# Designing a nanobody against a SiaC family phosphoprotein

The target is a SiaC family regulatory phosphoprotein domain-containing protein from Bacteroidota.

Target sequence, possibly one domain of the protein: MNNLEISESITTPAISFNASTGRLFVNGKSIPENVFDFYTPILTWIDEYTSNPPPQTTLELKLEYFNTSSSKRIFDIMKRMEKIAVNELSKVTIIWYYEEDDEDIYFAGNDYKAIMNPKVDFRMVEIDG

Starting nanobody, numbered sequentially along the chain: EVQLVESGGGLVQPGGSLRLSCAASGFSLSTSSMHWVRQAPGKGLEWIGRINLEGILKYAPSLKSLVTISRDNSKNTLYLQMNSLRAEDTATYYCVRRRKIGRGRYEDHWGQGTTVTVSS

Here is the predicted structure of the unmutated complex.
């Protein structure tokens, strides 16, 4: 299957998903005008990916800011990762990046971590701002 | 209301040790990034180190072997242990809660400071 590449905009994150390596990267701000239009093709790609994933999957989430509607779609992506981990189709790592002193991003990631199945290796990683 | 109150300063002999405390109220230290900063007389501010949101420590390279930061979440208190004190460690010591509120924007809360004097 083809990789998914979407360039960052003022309101949407960059998407860099590599199907063969299992390296999935989301980076930037997520405040799209139409959350459905932005995330539907991403979730469609993820659904195809999860039907036959590589042995290892790493989802990296480096979000400067995201709104409530994006929060739901980000969670939908994570649930698909959780599914392939629980079904032992792929070894899943989720890396949630937060800048030093950024409580809002930190606690958002920590909330996701708290509800993820333990088969997902959910890591909180501090980065320089 | 966020408050930070430093204590434990005073006069100490060269080569001595001292533990400073920072009592916090109005927020939880267990979910905050906390810093120690000092200012020697007539000098600028010098960053000493911090404990981050995950509890991970980082120190100024020149002070790494001389200081230790810890916290007691049950007392909501931050500590700075200082060893092998020298005259150059004479300063007012502050704990600081720093919170990012936007790109390049921070909200800082400072204590009033506690003064350490290293003199024979």
């Amino acid at each position: 299957m083809n990789n998914l590449e979407i360039s960052e905009s003022i309101t949407t994150p960059a998407i860099s998903f590599n199907a063969s390596t299992g390296r999935l990267f989301v980076n930037g701000k997520s405040i799209p005008e139409n959350v459905f239009d932005f995330y539907t093709p991403i979730l469609t790609w993820i659904d195809e990916y999860t039907s036959n994933p590589p042995p290892q999957t790493t989802l990296e989430l480096k979000l400067e800011y995201f709104n409530t509607s994006s929060s739901k779609r980000i969670f939908d992506i994570m649930k698909r990762m959780e599914k392939i981990a629980v079904n032992e189709l792929s070894k899943v790592t989720i890396i949630w990046y937060y800048e030093e002193d950024d409580e809002d991003i930190y606690f958002a990631g920590n909330d996701y971590k708290a509800i993820m199945n333990p088969k997902v290796d959910f890591r909180m990683v501090e980065i320089d701002g | 209301e966020v408050q930070l109150v430093e204590s434990g300063g005073g006069l100490v002999q060269p080569g001595g040790s001292l533990r400073l405390s920072c009592a916090a109220s109005g927020f939880s230290l267990s979910t905050s990034s906390m810093h120690w900063v000092r200012q020697a007389p007539g000098k600028g501010l010098e960053w000493i180190g911090r404990i981050n949101l995950e509890g991970i420590l980082k120190y100024a390279p020149s002070l790494k072997s001389l200081v230790t930061i810890s916290r007691d979440n049950s007392k909501n208190t931050l500590y700075l242990q200082m060893n092998s004190l020298r005259a150059e460690d004479t300063a007012t010591y502050y704990c600081v809660r720093r919170r990012k509120i936007g790109r390049g924007r921070y909200e800082d809360h400072w204590g009033q400071g506690t003064t350490v004097t290293v003199s024979s």

Nothing here comes from an experiment: all structures and effects on binding are computed predictions.

1. What does arginine in place of Thr31, in the nanobody's CDR1, do? Predicted binding is about the same, and the starting design remains the parent sequence. Both threonine and arginine rest against the target's Phe107, so the longer side chain finds no new partner. Nearby, the binder's Leu53 loses contact with target Tyr98.

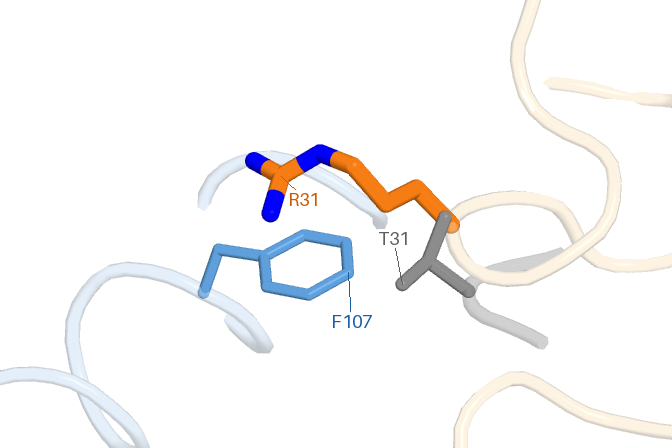
Arginine (orange) in place of Thr31 (gray), with the target's Phe107 (blue). Dashes in these pictures mark polar contacts in a single prediction; a bond that most other predictions lack is treated as absent in the text.

2. How does tyrosine in place of Asn52, in CDR2, fare? It is predicted to weaken binding, so asparagine stays. Asn52 lies against the target's Glu126 and hydrogen-bonds to it. The variant cannot be placed reliably on the target, but a bulky ring may be unable to reproduce the bond made by a short amide.

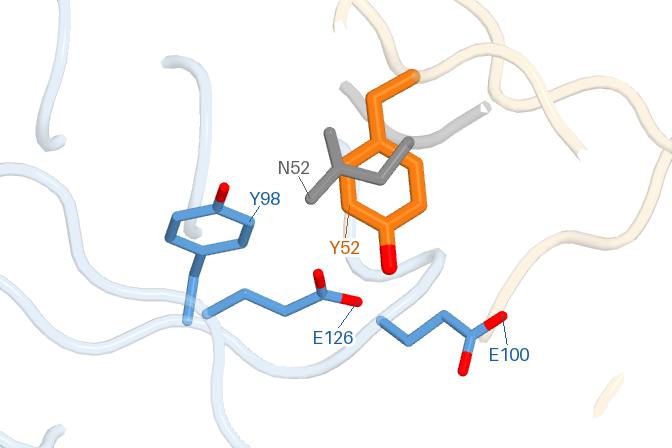
Tyrosine in place of Asn52, with target Tyr98, Glu100 and Glu126.

3. What about proline in place of Leu53, also in CDR2? Predicted binding is stronger, and this variant becomes the parent sequence. Leucine touches the target's Tyr98, Asp101, Glu103 and Tyr106, of which proline keeps only Tyr106. However, the binder's Ser32 gains a hydrogen bond to target Glu103, its Asn52 gains one to target Tyr98, and its Glu54 shifts from target Tyr98 to Met124. Proline restricts the backbone and may settle the loop in a way that helps its neighbors.

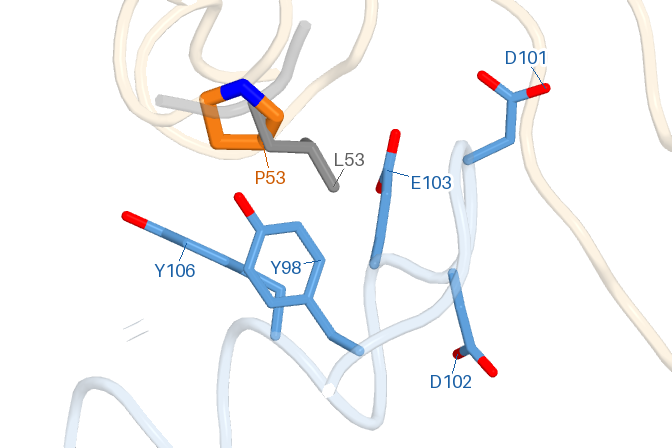
Proline in place of Leu53, with target Tyr98, Asp101, Asp102, Glu103 and Tyr106.

4. With Pro53 present, what does arginine in place of Thr31 do? It is predicted to strengthen binding and is carried forward. In this parent sequence threonine only grazes the target's Glu103 and Phe107, whereas arginine lies against Phe107, so it plausibly restores a contact that has faded. The binder's Arg50 also settles against target Glu100, while its Glu54 leaves target Met124. The same substitution can have a different value once its surroundings change.

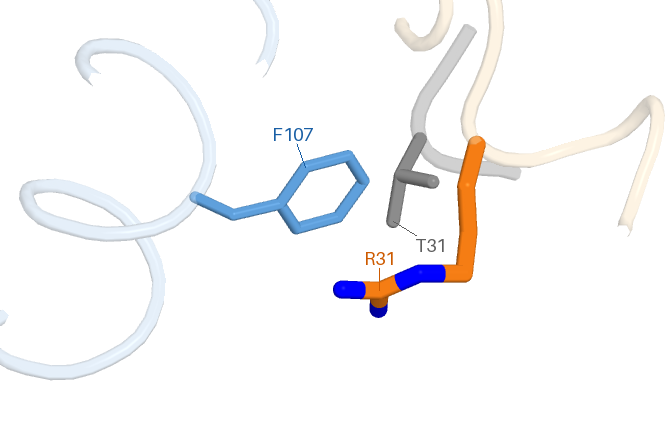
Arginine in place of Thr31, with target Phe107.

5. How does tyrosine in place of Arg97, in CDR3, compare? It is expected to hurt and is not kept. Arginine forms a salt bridge with Glu103, in a target helix. Tyrosine touches and hydrogen-bonds to the same glutamate but has no charge, and the binder's Arg50 loses its close fit against target Glu100. Either loss could matter in this parent sequence.

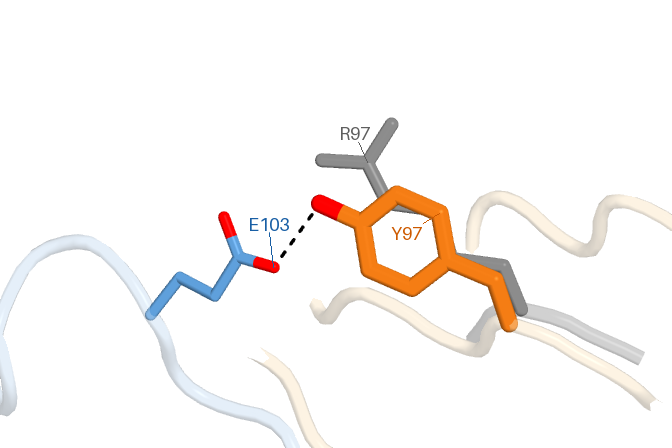
Tyrosine in place of Arg97, with target Glu103.

6. What follows from phenylalanine in place of the binder's own Tyr106, in CDR3? Predicted binding hardly changes, and the parent sequence stands. The tyrosine only brushes the target's Asp101, and phenylalanine makes no lasting contact. The hydroxyl that distinguishes them seems to contribute little.

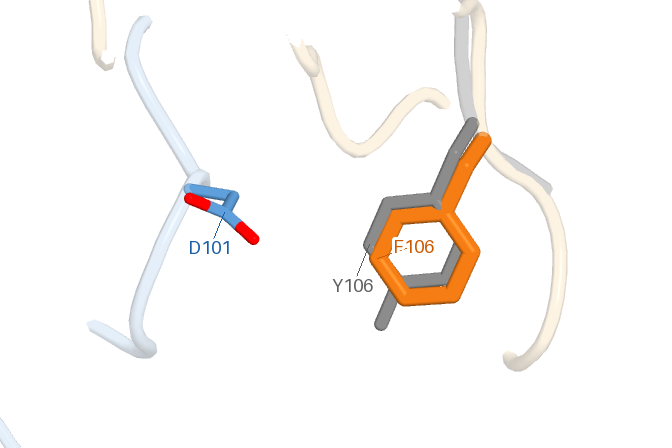
Phenylalanine in place of the binder's Tyr106, with target Asp101.

7. What happens with histidine in place of Arg50, in CDR2? Predicted binding is much weaker, so arginine is retained. Arg50 forms salt bridges with the target's Glu100, in a loop, and Glu126, in a strand. Histidine, shorter and mostly neutral, touches and hydrogen-bonds to Glu100 but no longer engages Glu126. The binder's Arg99 also loses its salt bridge to target Glu103, although its Ser33 gains a backbone hydrogen bond there. Spanning these glutamates probably takes both reach and positive charge.

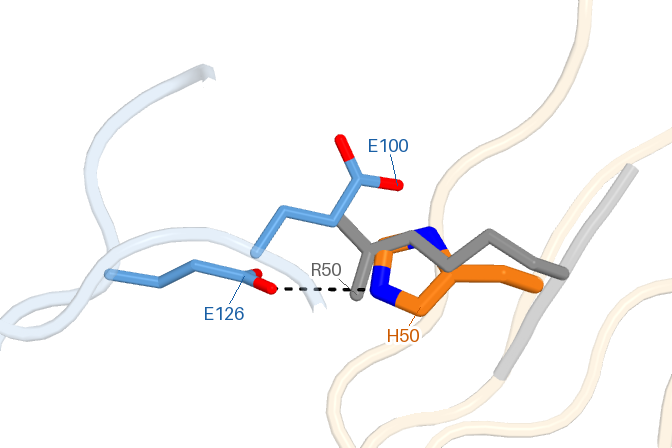
Histidine in place of Arg50, with target Glu100 and Glu126.

8. What is the effect of glycine in place of Ser33, in CDR1? The substitution is expected to help and joins the parent sequence. Serine touches and hydrogen-bonds to the target's Asp101, while glycine only skims Asp101 and Glu103. The binder's Lys58 also loses a salt bridge with target Glu100. These contacts do not explain the gain; extra room or backbone freedom is one possibility.

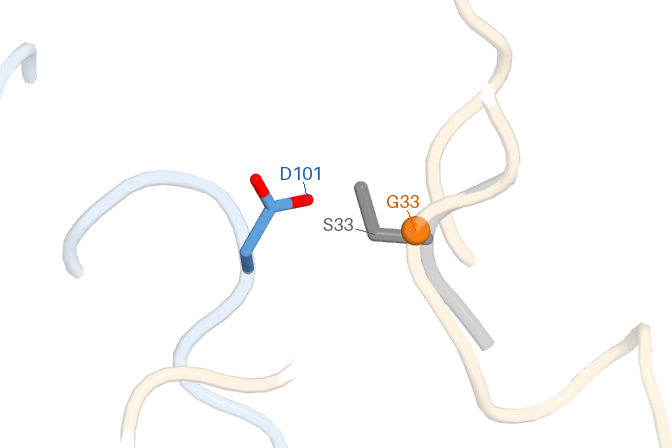
Glycine in place of Ser33, with target Asp101.

9. How does the design respond to methionine in place of His35, in CDR1? This is predicted to weaken binding greatly, and histidine stays. His35 hydrogen-bonds to Asp101 in the target's acidic loop. The variant's modelled placement is too uncertain to interpret, but methionine's side chain cannot donate a hydrogen bond to a carboxylate, which is a likely cause.

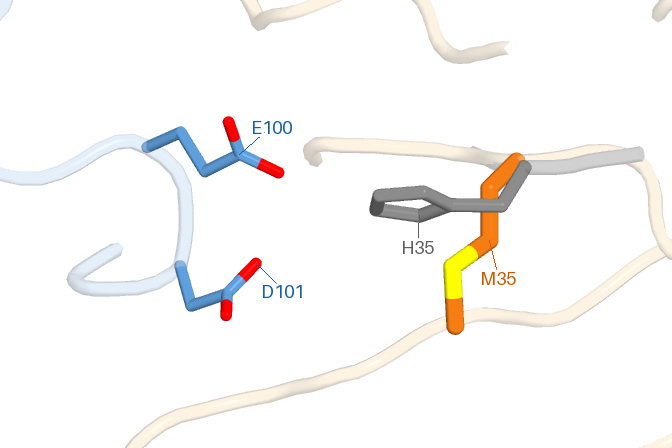
Methionine in place of His35, with target Glu100 and Asp101.

10. What comes of leucine in place of Lys58, in CDR2? Predicted binding is weaker, and the variant is set aside. Lysine forms a salt bridge with the target's Asp128, whereas leucine finds no consistent partner. The binder's Asn52 gains close contact with target Glu126, but that apparently does not make up for the lost charge pair.

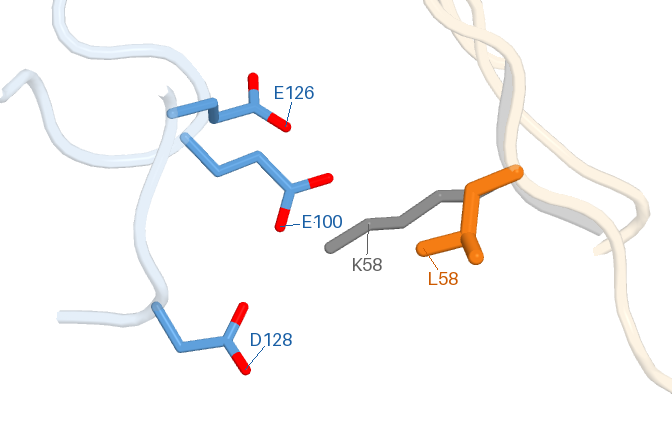
Leucine in place of Lys58, with target Glu100, Glu126 and Asp128.

11. What do tryptophan in place of Ile56, in CDR2, and asparagine in place of Lys100, in CDR3, do together? The pair is expected to hurt, and neither is kept. Isoleucine scarcely reaches the target's Tyr98, and tryptophan makes only glancing contact with Tyr98, Met124 and Glu126. Asparagine preserves lysine's backbone-to-backbone hydrogen bond with target Asp101 and its contact with Asp102, while adding contact with Asp101 and a bond to the backbone of Glu100. However, the salt bridge to target Glu99 becomes a hydrogen bond, and the binder's Arg103 loses its bridge to target Glu64. Lost charge pairing may be responsible, though the substitutions cannot be judged separately.

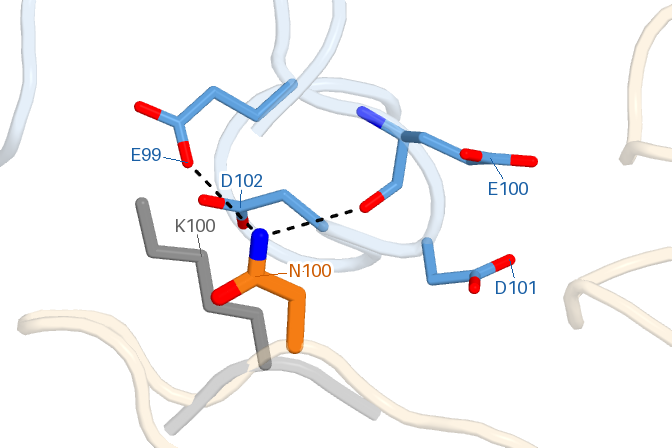
Asparagine in place of Lys100, with target Glu99, Glu100, Asp101 and Asp102.

12. How does asparagine in place of His35 fare? Predicted binding is far weaker, leaving the parent sequence unchanged. Asparagine can donate hydrogen bonds, yet it loses histidine's bond to target Asp101 and holds no stable contact, although the binder's Lys58 regains its salt bridge with target Glu100. Polarity alone seems insufficient, perhaps because this side chain is too short.

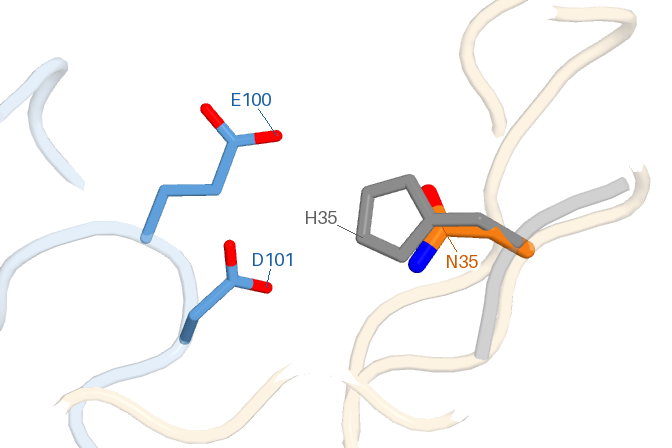
Asparagine in place of His35, with target Glu100 and Asp101.

13. What about arginine in place of Pro53? It is predicted to weaken binding sharply and is dropped. Proline sits against the target's Tyr106, while the variant has no dependable bound arrangement from which to read contacts. One inference is that a flexible, charged side chain suits this partly aromatic patch poorly, despite the acidic residues nearby.

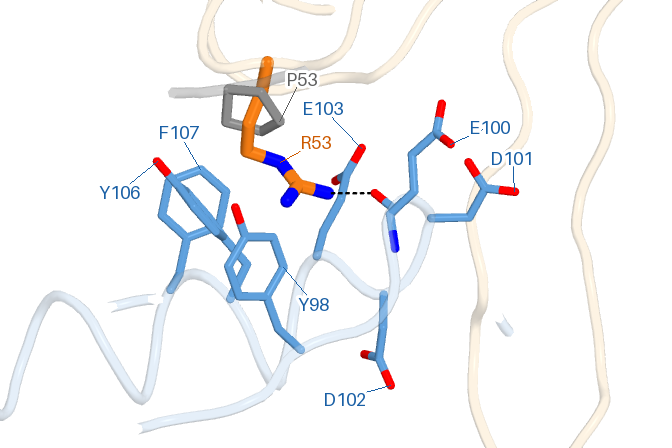
Arginine in place of Pro53, with target residues including Tyr98, Asp101, Glu103, Tyr106 and Phe107.

14. What does tyrosine in place of His35 do? Predicted binding is weaker, though the drop is smaller than with methionine or asparagine, and His35 remains. Tyrosine keeps a hydrogen bond to the target's Asp101, leans on that residue and also bonds to Glu100, while the binder's Lys58 gains a salt bridge to that glutamate. Keeping the Asp101 bond may limit the damage. The contacts do not show why histidine is still preferred, but the larger ring may fit less comfortably.

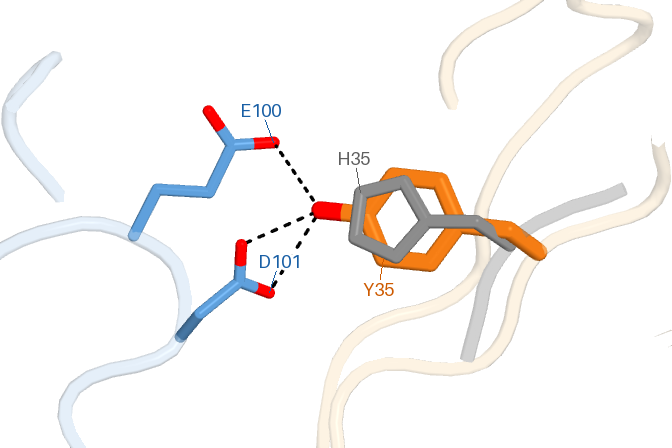
Tyrosine in place of His35, with target Glu100 and Asp101.

15. What happens with serine in place of Arg98 and asparagine in place of Arg99, both in CDR3? Together they are expected to hurt badly, so both arginines stay. Arg98 rests on the target's Asp101, and Arg99 lies along Glu103 and forms salt bridges with Glu103 and Asp104. The variant yields no trustworthy model of the complex. Removing long, positive side chains from this acidic surface is a plausible cause, but the share of each substitution is unknown.

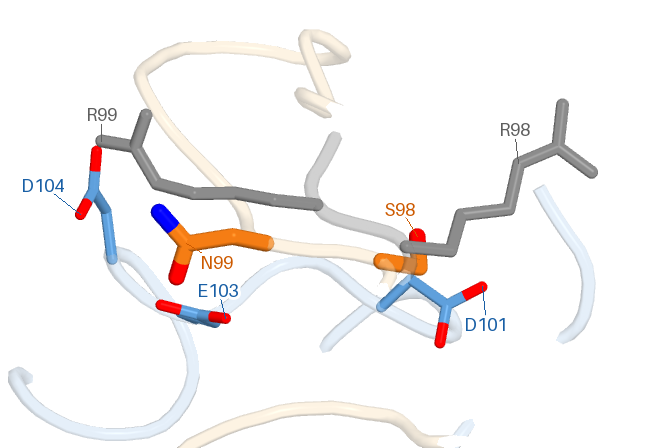
Serine in place of Arg98 and asparagine in place of Arg99, laid onto the parent sequence's pose, with target Asp101, Glu103 and Asp104.

16. How does histidine in place of Ser32, in CDR1, compare? Predicted binding is essentially level, and serine is retained. Histidine keeps serine's hydrogen bond to the target's Glu103 and adds close contact with it, but the binder's Arg97 loses its salt bridge to the same residue. The gain and loss may cancel.

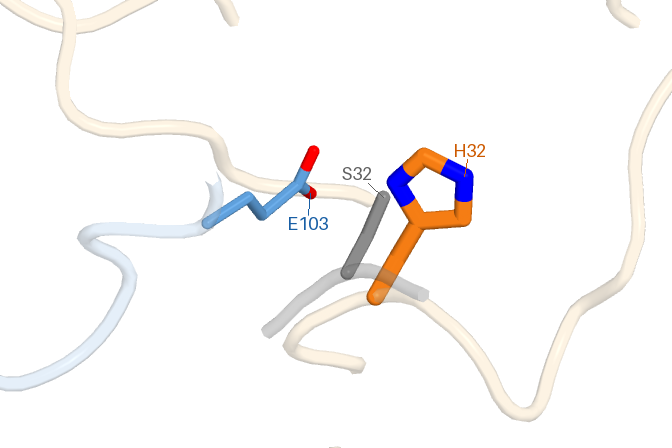
Histidine in place of Ser32, with target Glu103.

17. What results from threonine in place of Ser28, in CDR1, with phenylalanine in place of Pro53? The pair is predicted to strengthen binding, and both enter the parent sequence. Neither residue at position 28 keeps hold of the target. Proline meets only target Tyr106, whereas phenylalanine nestles among Tyr98, Asp101, Asp102, Glu103, Tyr106 and Phe107. The binder's Ser32 loses its hydrogen bond to target Glu103. An aromatic ring filling this patch is the likelier source of the gain, although no variant tests it alone.

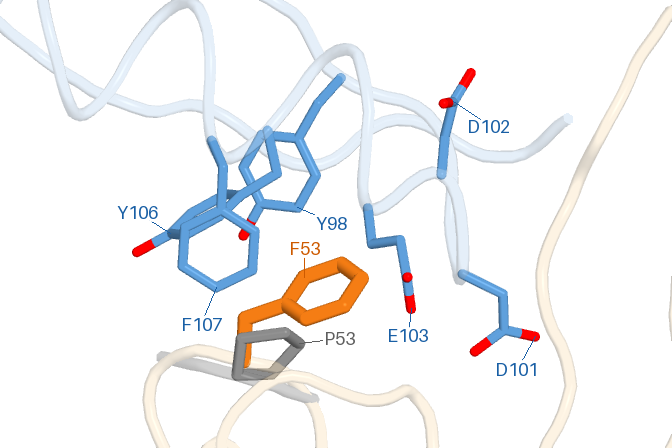
Phenylalanine in place of Pro53, with target Tyr98, Asp101, Asp102, Glu103, Tyr106 and Phe107.

18. In this parent sequence, what does tyrosine in place of Arg97 do? Predicted binding is about the same, so arginine stays. The salt bridge with target Glu103 again gives way to a hydrogen bond, but now the binder's Glu54 gains a hydrogen bond to target Tyr98. That may offset the lost charge, and it suggests that the need for Arg97 depends on the rest of the interface.

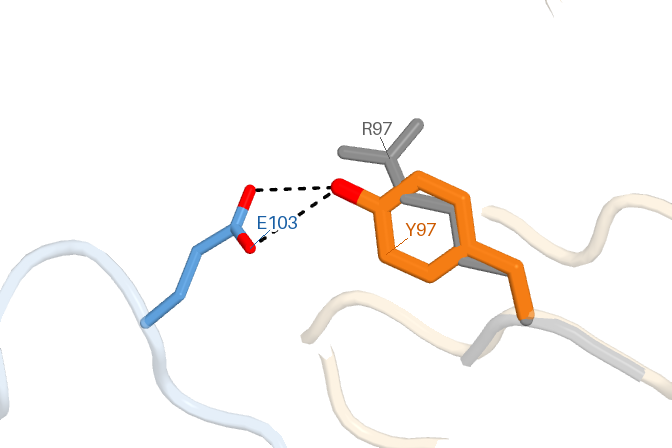
Tyrosine in place of Arg97, with target Glu103.

The best design overall is variant 17, with threonine in place of Ser28, arginine in place of Thr31, glycine in place of Ser33 and phenylalanine in place of Leu53. Its predicted binding is much stronger than that of the starting nanobody, and its interface is modelled with confidence.

Final sequence: EVQLVESGGGLVQPGGSLRLSCAASGFTLSRSGMHWVRQAPGKGLEWIGRINFEGILKYAPSLKSLVTISRDNSKNTLYLQMNSLRAEDTATYYCVRRRKIGRGRYEDHWGQGTTVTVSS

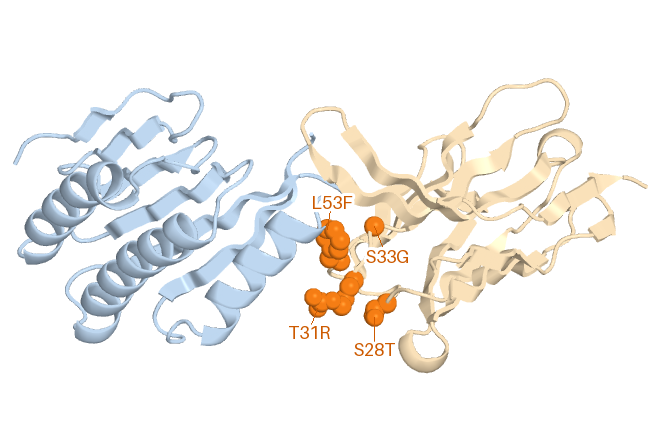
The final complex, with the target in pale blue, the binder in pale orange and the side chains that differ from the start as orange spheres.

Against this target, the predictions favor long, positive side chains facing the acidic stretch from Glu99 to Asp104 and its neighbors. The binder's Arg50 bridges target Glu100 and Glu126, and its Lys58 pairs with target Asp128. Its Arg98 rests on target Asp101, its Arg99 pairs with target Glu103 and Asp104, and its Lys100 with target Glu99, though these are tested only in double substitutions. The binder's Arg103 pairs with target Glu64 but is never varied, and its Arg97 is replaceable in one setting but not another.

The predictions also favor histidine at binder position 35, bonded to target Asp101, and asparagine at 52, bonded to target Tyr98 and Glu126. For the target's aromatic Tyr98, Tyr106 and Phe107, they point to phenylalanine at binder position 53, with arginine at 31 lying against Phe107. Glycine is preferred to serine at binder position 33. The changes to avoid in the binder are replacing His35, putting a bulky ring at 52, stripping charge from 50, 58 or the Arg98 and Arg99 pair, and placing arginine at 53, where it is expected to hurt even on so acidic a surface.